A nanobody against plant SPT4

A phenylalanine on one of the target's helices gave this site a hydrophobic landmark among many glutamates and aspartates. The target was transcription elongation factor SPT4 homolog 1 from Streptophyta. All structures here were computed, and every effect on binding is a prediction drawn from them, not a measurement.

Target sequence: MGEAPAQIPTSFGHELRACLRCRLVKTYDQFRDSGCENCPFFKIEDDHERIVDVTTPNFNGIISMMDPRRSWAARWLRIGKFAPGCYTLAVSEALPEEMQFICQQARVQYVPPKRI

Starting nanobody: QVQLVESGGGLVQAGGSLRLACIASGRTDSIKSMAWFRQAPGKEREFVAAIYWRSGTTYYGESVKGRFTISRDNAKNTVYLQMNRLKPEDTAVYFCAARLPSKNPYGGTTDFAFWGQGTQVTVSS

Predicted complex (target, then binder):
Amino acid sequence: MGEAPAQIPTSFGHELRACLRCRLVKTYDQFRDSGCENCPFFKIEDDHERIVDVTTPNFNGIISMMDPRRSWAARWLRIGKFAPGCYTLAVSEALPEEMQFICQQARVQYVPPKRI
Amino acid sequence: QVQLVESGGGLVQAGGSLRLACIASGRTDSIKSMAWFRQAPGKEREFVAAIYWRSGTTYYGESVKGRFTISRDNAKNTVYLQMNRLKPEDTAVYFCAARLPSKNPYGGTTDFAFWGQGTQVTVSS
């Protein structure tokens, strides 16, 4: 099977959440049913506590990224290596320390948001 | 407040096993996850394993995956670390830690807020 894009949000209402690591935007139900396509090591499927640990409703801006490997915008947003999908421009919360350790163990990069 | 007390540390020969326990007391009904960390002299504290309290989902540090098993008994407010095939490199003080949910919806990470005093594990060659 070839690489598939991440799910696209089925609505843009108040159930949208963004992954705190990769900034992928999906509905809560999509995160519950399929997790984060870029972050399977979080193991959030069917688990409300972990979903709210690694996703946030507090994000700013959404962009649809059809070909992140070739997009100038994707390079500036540091999503060029992630699956095609909808991404937020910014999150205001950091990943919990526990999940930052999980990123280290999975040997993936995590860049915390800027502090004000 | 939550108080954490570790037990089960000691001296063991390489290849051997130990089982650590961490008993939580106080206001334990809000614990989100429990974890084990370890620290050897002169080194940074190292993540060992974690378990989410309600789901039982576990995570392991790369150096211990396959050898250590974290588990919990919610009725006893206790988390365990079964350590098998121990190596001299596992020698450290092992700390139990508890994480509670953040109350600030815009805040940063919810860090481990409560820590035990630690229990020494020494693995001889």

Residues are numbered sequentially along each chain, not by an antibody scheme, and all substitutions were in the binder. At the start, binder Phe37 and Phe47, both in the framework, rested against that phenylalanine, target Phe101. CDR2 lay along target Phe42 to Asp53, CDR3 met target Pro96 to Glu98, and CDR1 reached target Asp53 and Glu98. This design was the first lead.

As for Thr58Ser in CDR2 with Asp111Arg in CDR3, the first trial, the binder ended up with better predicted binding and became the current lead. Asp111 had held a negative charge close to target Glu97, whereas Arg111 packed there without that repulsion. Position 58 lost its backbone hydrogen bond to target Lys43, while binder Tyr59 gained a hydrogen bond to target Arg50. The charge reversal was the likelier cause, although it was not tested alone.

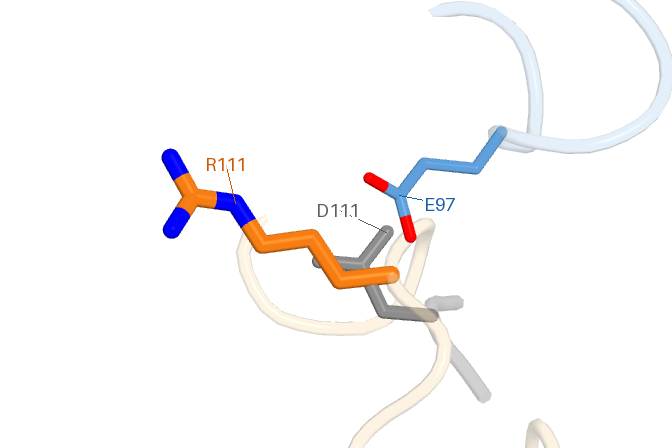
Asp111Arg beside target Glu97, with the old side chain gray, the new one orange and target residues blue. In every panel, a dashed line is a polar contact in that particular model; the discussion ignores those that don't recur across predictions.

The effect of Phe112Ile in CDR3 on predicted binding was detrimental, and the current lead was kept. Phe112 had packed against target Glu97 and Glu98 and made a backbone hydrogen bond to Glu97. Ile112 held no lasting contact, the pose shifted, and binder residues 110 and 111 lost contacts with Glu97 as well. A flat ring probably covered the glutamates' carbon stems better than a shorter, branched side chain could.

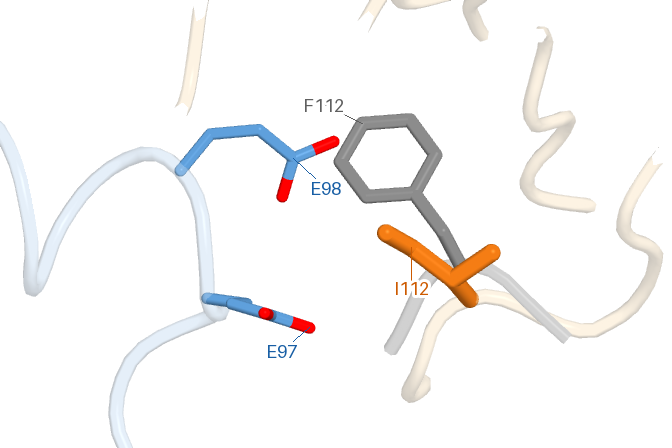
Phe112Ile with target Glu97 and Glu98, the old binder laid onto the new pose.

The modeled complex suggested that Thr57Ser in CDR2 with Pro105Thr in CDR3 left binding about level with the current lead, and neither was adopted. Ser57 gave up threonine's packing against target Arg50 but kept the hydrogen bond, so the hydroxyl seemed to matter more than the methyl. Position 105 only grazed the target with either side chain.

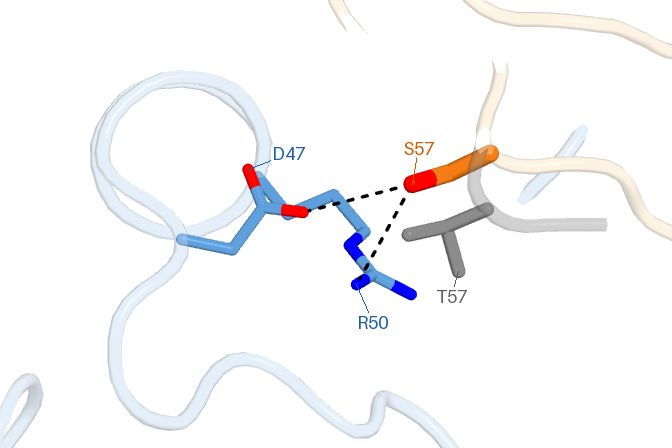
Thr57Ser with target Asp47 and Arg50.

Introducing Lys32Tyr, Ser55Asp, Tyr106Met and Arg111Ser decreased the binder's predicted affinity, and the set was dropped. The variant could not be placed reliably on the target. In the current lead, Lys32 of CDR1 formed a salt bridge with target Asp53, Arg111 lay against target Glu97, and Ser55 and Tyr106 were at the margins. Removing positive charges and adding an aspartate near target Asp47 and Glu49 plausibly suited this acidic surface poorly.

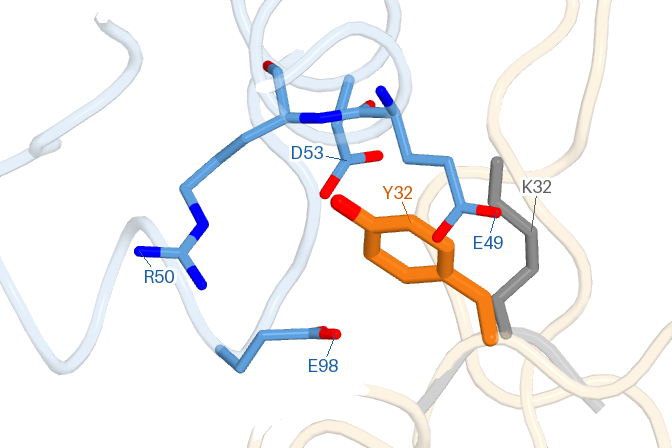
Lys32Tyr with target Glu49, Arg50, Asp53 and Glu98.

For the variant with Tyr52Asn, Arg54Lys and Ser55Glu in CDR2, plus Arg111Ser, the computed strength of binding shrank sharply, and the current lead stood. No dependable pose emerged. Tyr52 had packed against target Glu49, Arg50, Asp53 and Met99 and hydrogen-bonded to Asp53, a span that asparagine was probably too small to cover. Arg54 had only brushed target Glu49. The added acid at 55 and the loss of Arg111 may also have contributed.

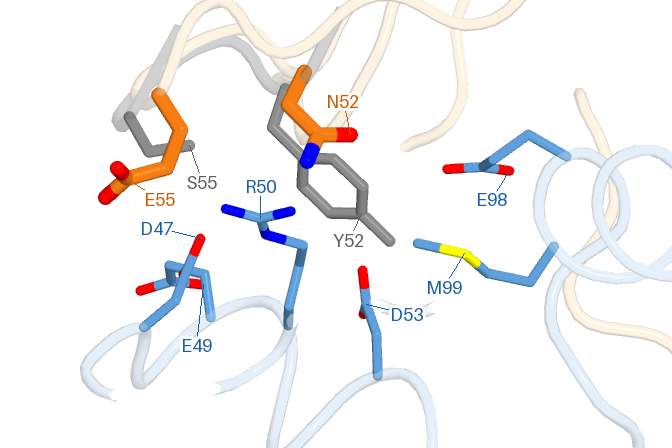
Tyr52Asn and Ser55Glu with target Asp47, Glu49, Arg50, Asp53, Glu98 and Met99.

The binder bearing Thr110Phe in CDR3 outperformed the current lead in the predictions and replaced it. Both residues packed against target Ala94 and made a backbone-to-backbone hydrogen bond with target Glu97, but the phenylalanine lost threonine's contact with target Leu95. A ring might suit this nonpolar stretch of loop, though the contacts themselves did not explain the gain.

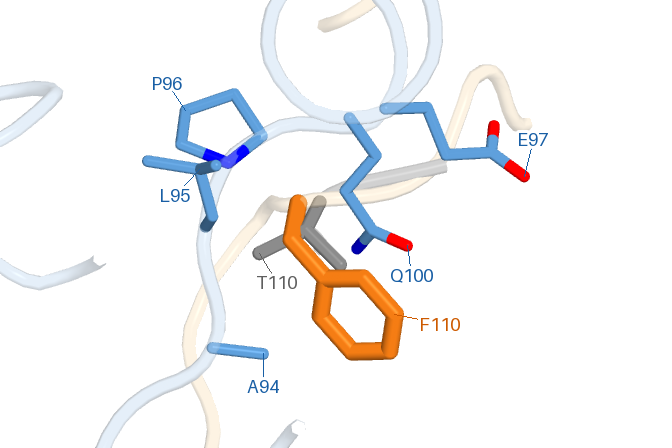
Thr110Phe with target Ala94, Leu95, Pro96, Glu97 and Gln100.

As for Ser33Thr in CDR1 with Pro101Gly and Asn104Arg in CDR3, the binder ended up binding better in the model, and all three were carried forward. Thr33 kept serine's hydrogen bond to target Glu98 and added packing against it, presumably through its extra methyl. Binder positions 101 and 104 had no persistent target contact before or after. They could have acted through loop shape or overall charge, so the credit remained shared.

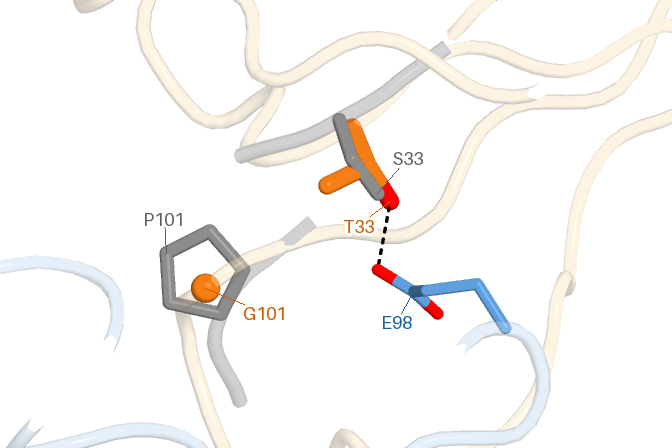
Ser33Thr and Pro101Gly with target Glu98.

The effect of Tyr106Met in CDR3 on predicted binding was neutral, and the current lead was retained. Tyr106 had made no stable contact. The flexible methionine reached target Glu93, and binder Phe110 picked up target Ile116, but these peripheral contacts apparently added little.

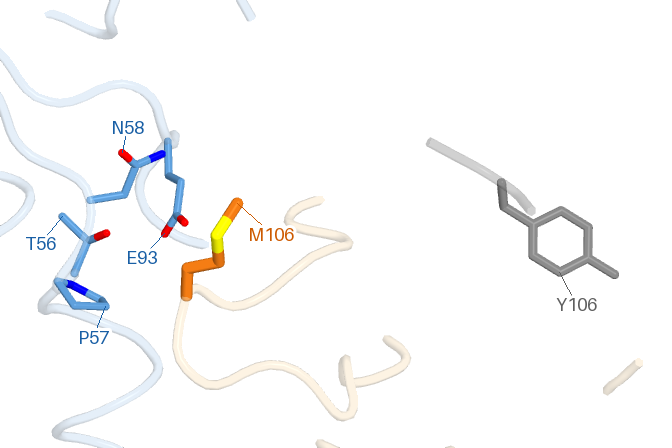
Tyr106Met with target Thr56, Pro57, Asn58 and Glu93, the old binder laid onto the new pose.

The modeled complex suggested that Tyr52Arg with Phe112Val greatly loosened binding relative to the current lead, and both were discarded. No trustworthy pose was found. The pair removed one ring lying against target Glu49, Arg50, Asp53 and Met99 and another against target Glu97 and Glu98. Valine probably fell short as isoleucine had, while an arginine at 52 would have faced target Arg50 as well as the acids.

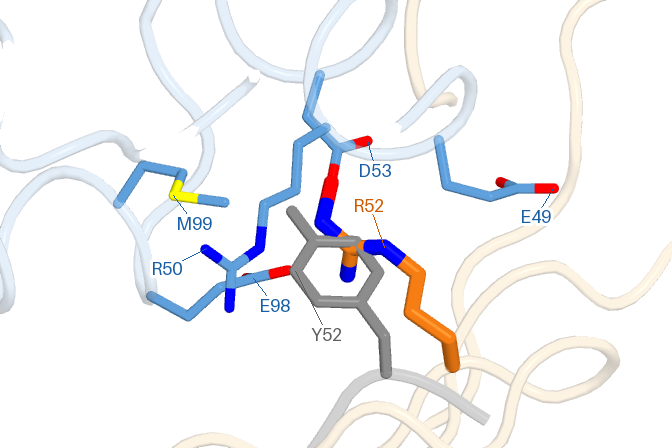
Tyr52Arg with target Glu49, Arg50, Asp53, Glu98 and Met99.

Introducing Tyr52Asn, Ser58His, Tyr59Ile and Phe110Tyr decreased predicted affinity, so the current lead stayed. Of the tyrosine's contacts, Asn52 retained only target Glu49. Ile59 packed against target Glu98 and Ile102, but lacked the hydrogen bonds Tyr59 had made to target Arg50 and the Phe42 backbone, along with its packing on target Lys43, Arg50 and Met99. His58 gained a backbone hydrogen bond to target Arg50, and Tyr110 behaved like phenylalanine. Losing the CDR2 tyrosines was the likeliest cause.

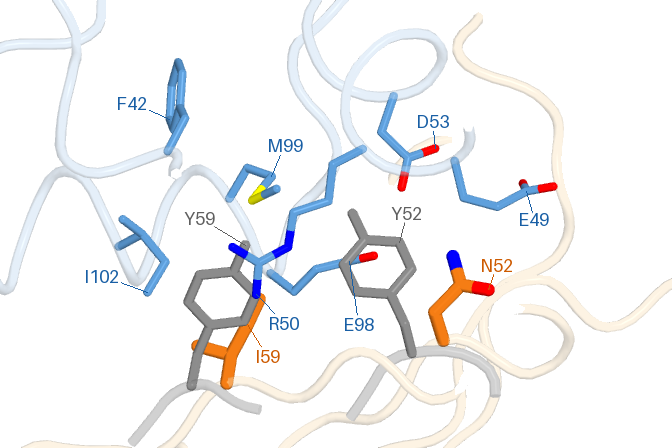
Tyr59Ile and Tyr52Asn with target Phe42, Glu49, Arg50, Asp53, Glu98, Met99 and Ile102.

For the Ser55Ile and Arg111Leu variant, the predicted strength of binding fell steeply, and it was set aside. In the current lead, Arg111 by now formed a salt bridge with target Glu97, and leucine kept only the packing. Ile55, like serine, just skimmed target Asp47 and Glu49. Both substitutions put hydrocarbon beside carboxylates, which prefer water or polar partners, and either could have been costly.

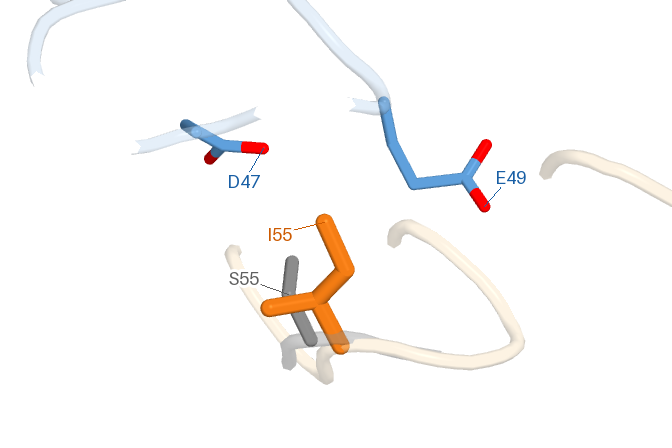
Ser55Ile with target Asp47 and Glu49.

The binder bearing Ser58Val in CDR2 was predicted to perform like the current lead, which was kept. Either residue made only glancing contact with target Lys43, suggesting that little depended on this side chain.

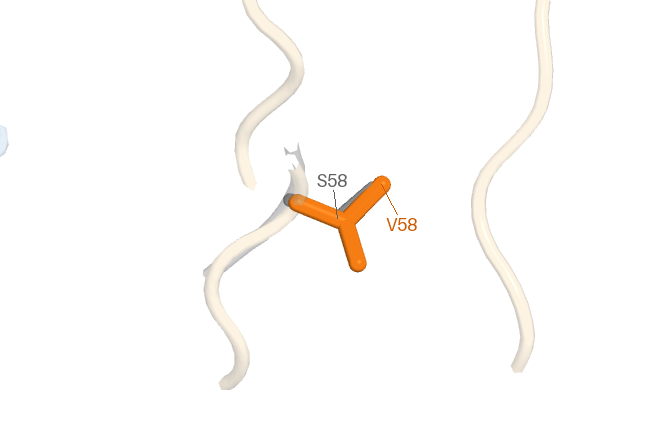
Ser58Val, with no target residue near enough to be drawn.

As for Leu100Val, Pro105Ser, Tyr106Met and Ala113Glu, all in CDR3, the binder ended up with stronger predicted binding and became the current lead. None of these positions held a consistent target contact before or after. Elsewhere, binder Phe47, Ser55 and Thr57 gained contacts with target Gln105, Arg50 and Lys43, respectively, while binder Lys32, Tyr59 and Phe110 lost contacts with target Asp53, Arg50 and Ala94. An indirect effect on the loop was possible, but the contacts offered no clear explanation.

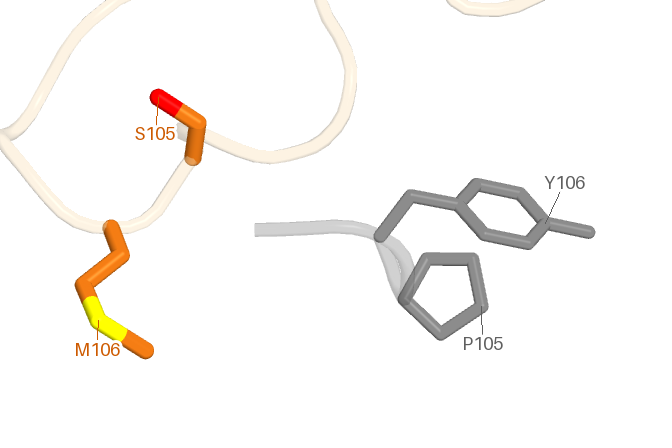
Tyr106Met and Pro105Ser, the old binder laid onto the new pose, with no target residue near enough to be drawn.

The effect of Arg99Ile, Gly107His and Phe112Ala in CDR3 on predicted binding was severely detrimental, and they were rejected. The variant had no reliable placement. Arg99 had formed salt bridges with target Asp53 and Glu98, which isoleucine could not make, and alanine removed the ring lying on target Glu97 and Glu98. Gly107 had been only loosely near target Ala94 and Arg115. The losses at 99 and 112 probably dominated.

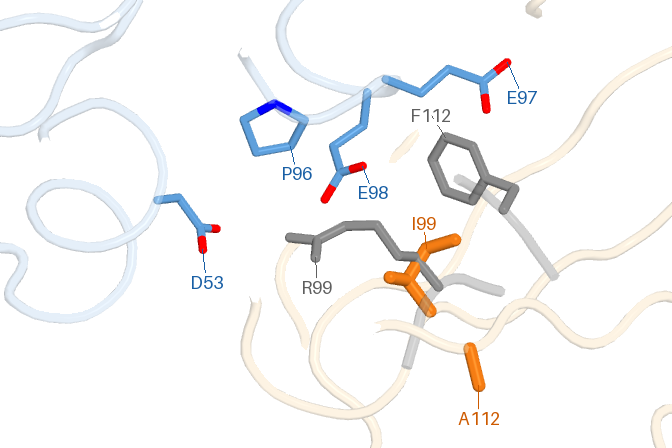
Arg99Ile and Phe112Ala with target Asp53, Pro96, Glu97 and Glu98.

The modeled complex suggested that Lys32Asp in CDR1 loosened binding drastically, and the current lead remained. Lys32 had by then only light contact with target Glu49 and Asp53, but aspartate placed a like charge close to Asp53. The pose shifted, and binder Thr33 lost its hydrogen bond and packing with target Glu98. Repulsion was the probable cause, since charge acts even where side chains scarcely meet.

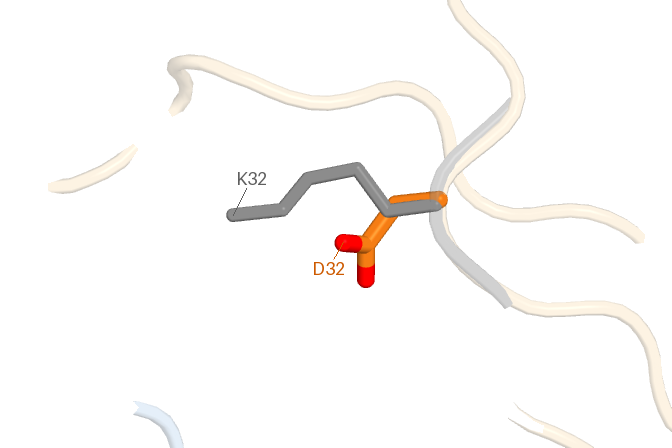
Lys32Asp, the old binder laid onto the new pose, with no target residue near enough to be drawn.

Introducing Tyr52Leu, Thr57Ile and Gly108Ile greatly decreased predicted affinity, and none was kept. The model gave no credible pose. Leucine and isoleucine lacked the hydroxyls with which Tyr52 and Thr57 could hydrogen-bond to target Asp53 and Arg50, so hydrophobic bulk seemed a poor substitute. Ile108 may also have crowded CDR3 where glycine had lightly brushed target Ala94 and Arg115.

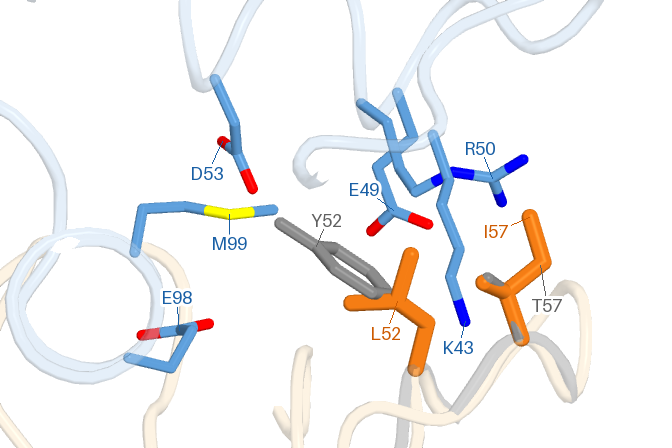
Tyr52Leu and Thr57Ile with target Lys43, Glu49, Arg50, Asp53, Glu98 and Met99, the variant laid onto the earlier design's pose.

For the variant with Ser55Phe, Ser58Tyr, Tyr59Val and Thr109Gly, the computed strength of binding shrank greatly, and the current lead held. The pose moved. Phe55 traded a hydrogen bond to target Arg50 for packing on target Glu49, and the backbone hydrogen bond at 58 switched from target Lys43 to Arg50. Val59 kept target Ile102 but lost Phe42, Lys43 and Met99. Gly109 gave up packing on target Pro96 and Glu97 and a hydrogen bond to target Gln100. The new rings apparently could not offset these losses.

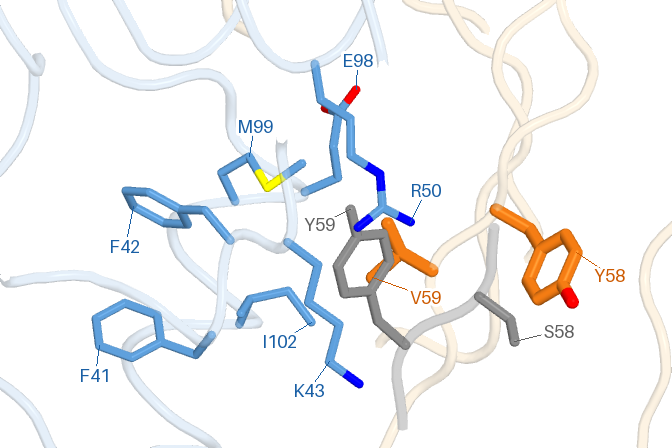
Tyr59Val and Ser58Tyr with target Phe41, Phe42, Lys43, Arg50, Glu98, Met99 and Ile102.

The binder bearing Tyr52Arg and Phe112Val, now made on the newer lead, was predicted to underperform it by a wide margin and was dropped. Again no convincing pose formed without the rings against target Glu49, Arg50, Asp53 and Met99 and against target Glu97 and Glu98. The intervening CDR3 substitutions had not rescued this pair.

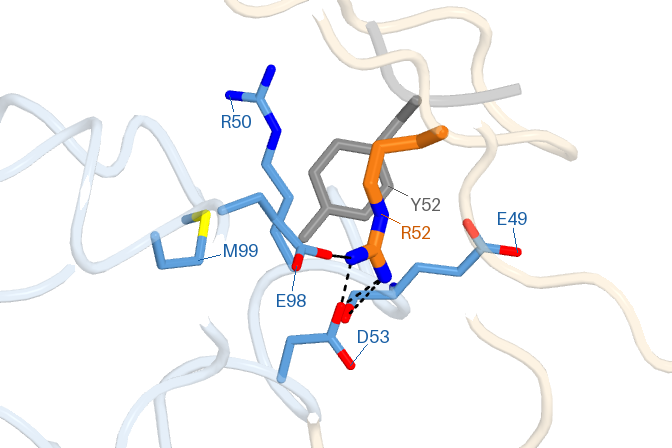
Tyr52Arg with target Glu49, Arg50, Asp53, Glu98 and Met99.

The best design overall carried Ser33Thr, Thr58Ser, Leu100Val, Pro101Gly, Asn104Arg, Pro105Ser, Tyr106Met, Thr110Phe, Asp111Arg and Ala113Glu. It was predicted to bind far better than the start, with a confidently modeled interface in which binder Arg104 now formed a salt bridge with target Glu93.

Final nanobody: QVQLVESGGGLVQAGGSLRLACIASGRTDSIKTMAWFRQAPGKEREFVAAIYWRSGTSYYGESVKGRFTISRDNAKNTVYLQMNRLKPEDTAVYFCAARVGSKRSMGGTFRFEFWGQGTQVTVSS

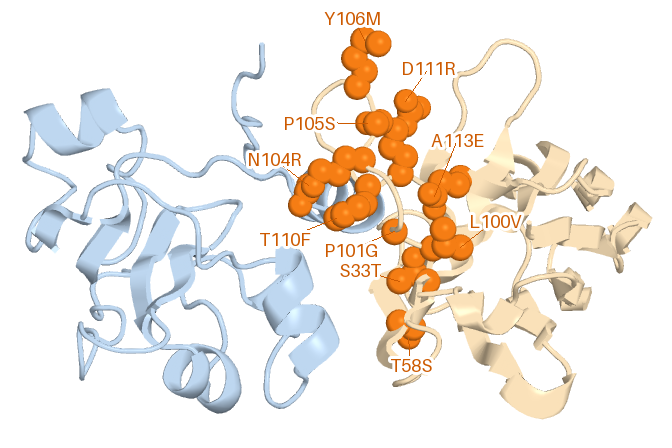
The whole final complex, with the target pale blue, the binder pale orange and side chains that differ from the start as orange spheres.

The predictions favored aromatic residues on the binder: Phe112 over target Glu97 and Glu98, Phe110 by target Pro96, Tyr52 across target Glu49, Arg50, Asp53 and Met99, and Tyr59 among target Phe42, Lys43, Met99 and Ile102. The phenylalanines were supported by single substitutions, the tyrosines only by combined ones. Binder Phe37 and Phe47 covered target Phe101 but were never varied.

Around these rings, the favored designs had positive charge at binder positions 32, 99, 104 and 111, facing the target's acids. They had small hydroxyl side chains at 33, 55, 57 and 109, hydrogen-bonding to target Glu98, Arg50 and Gln100, while binder positions 58, 105 and 106 appeared tolerant. The predictions argued against acids near target Asp53, Glu97 or the Asp47 and Glu49 patch, against nonpolar replacements for the binder's charged and hydrogen-bonding residues, and against giving up the rings at 52, 59 and 112.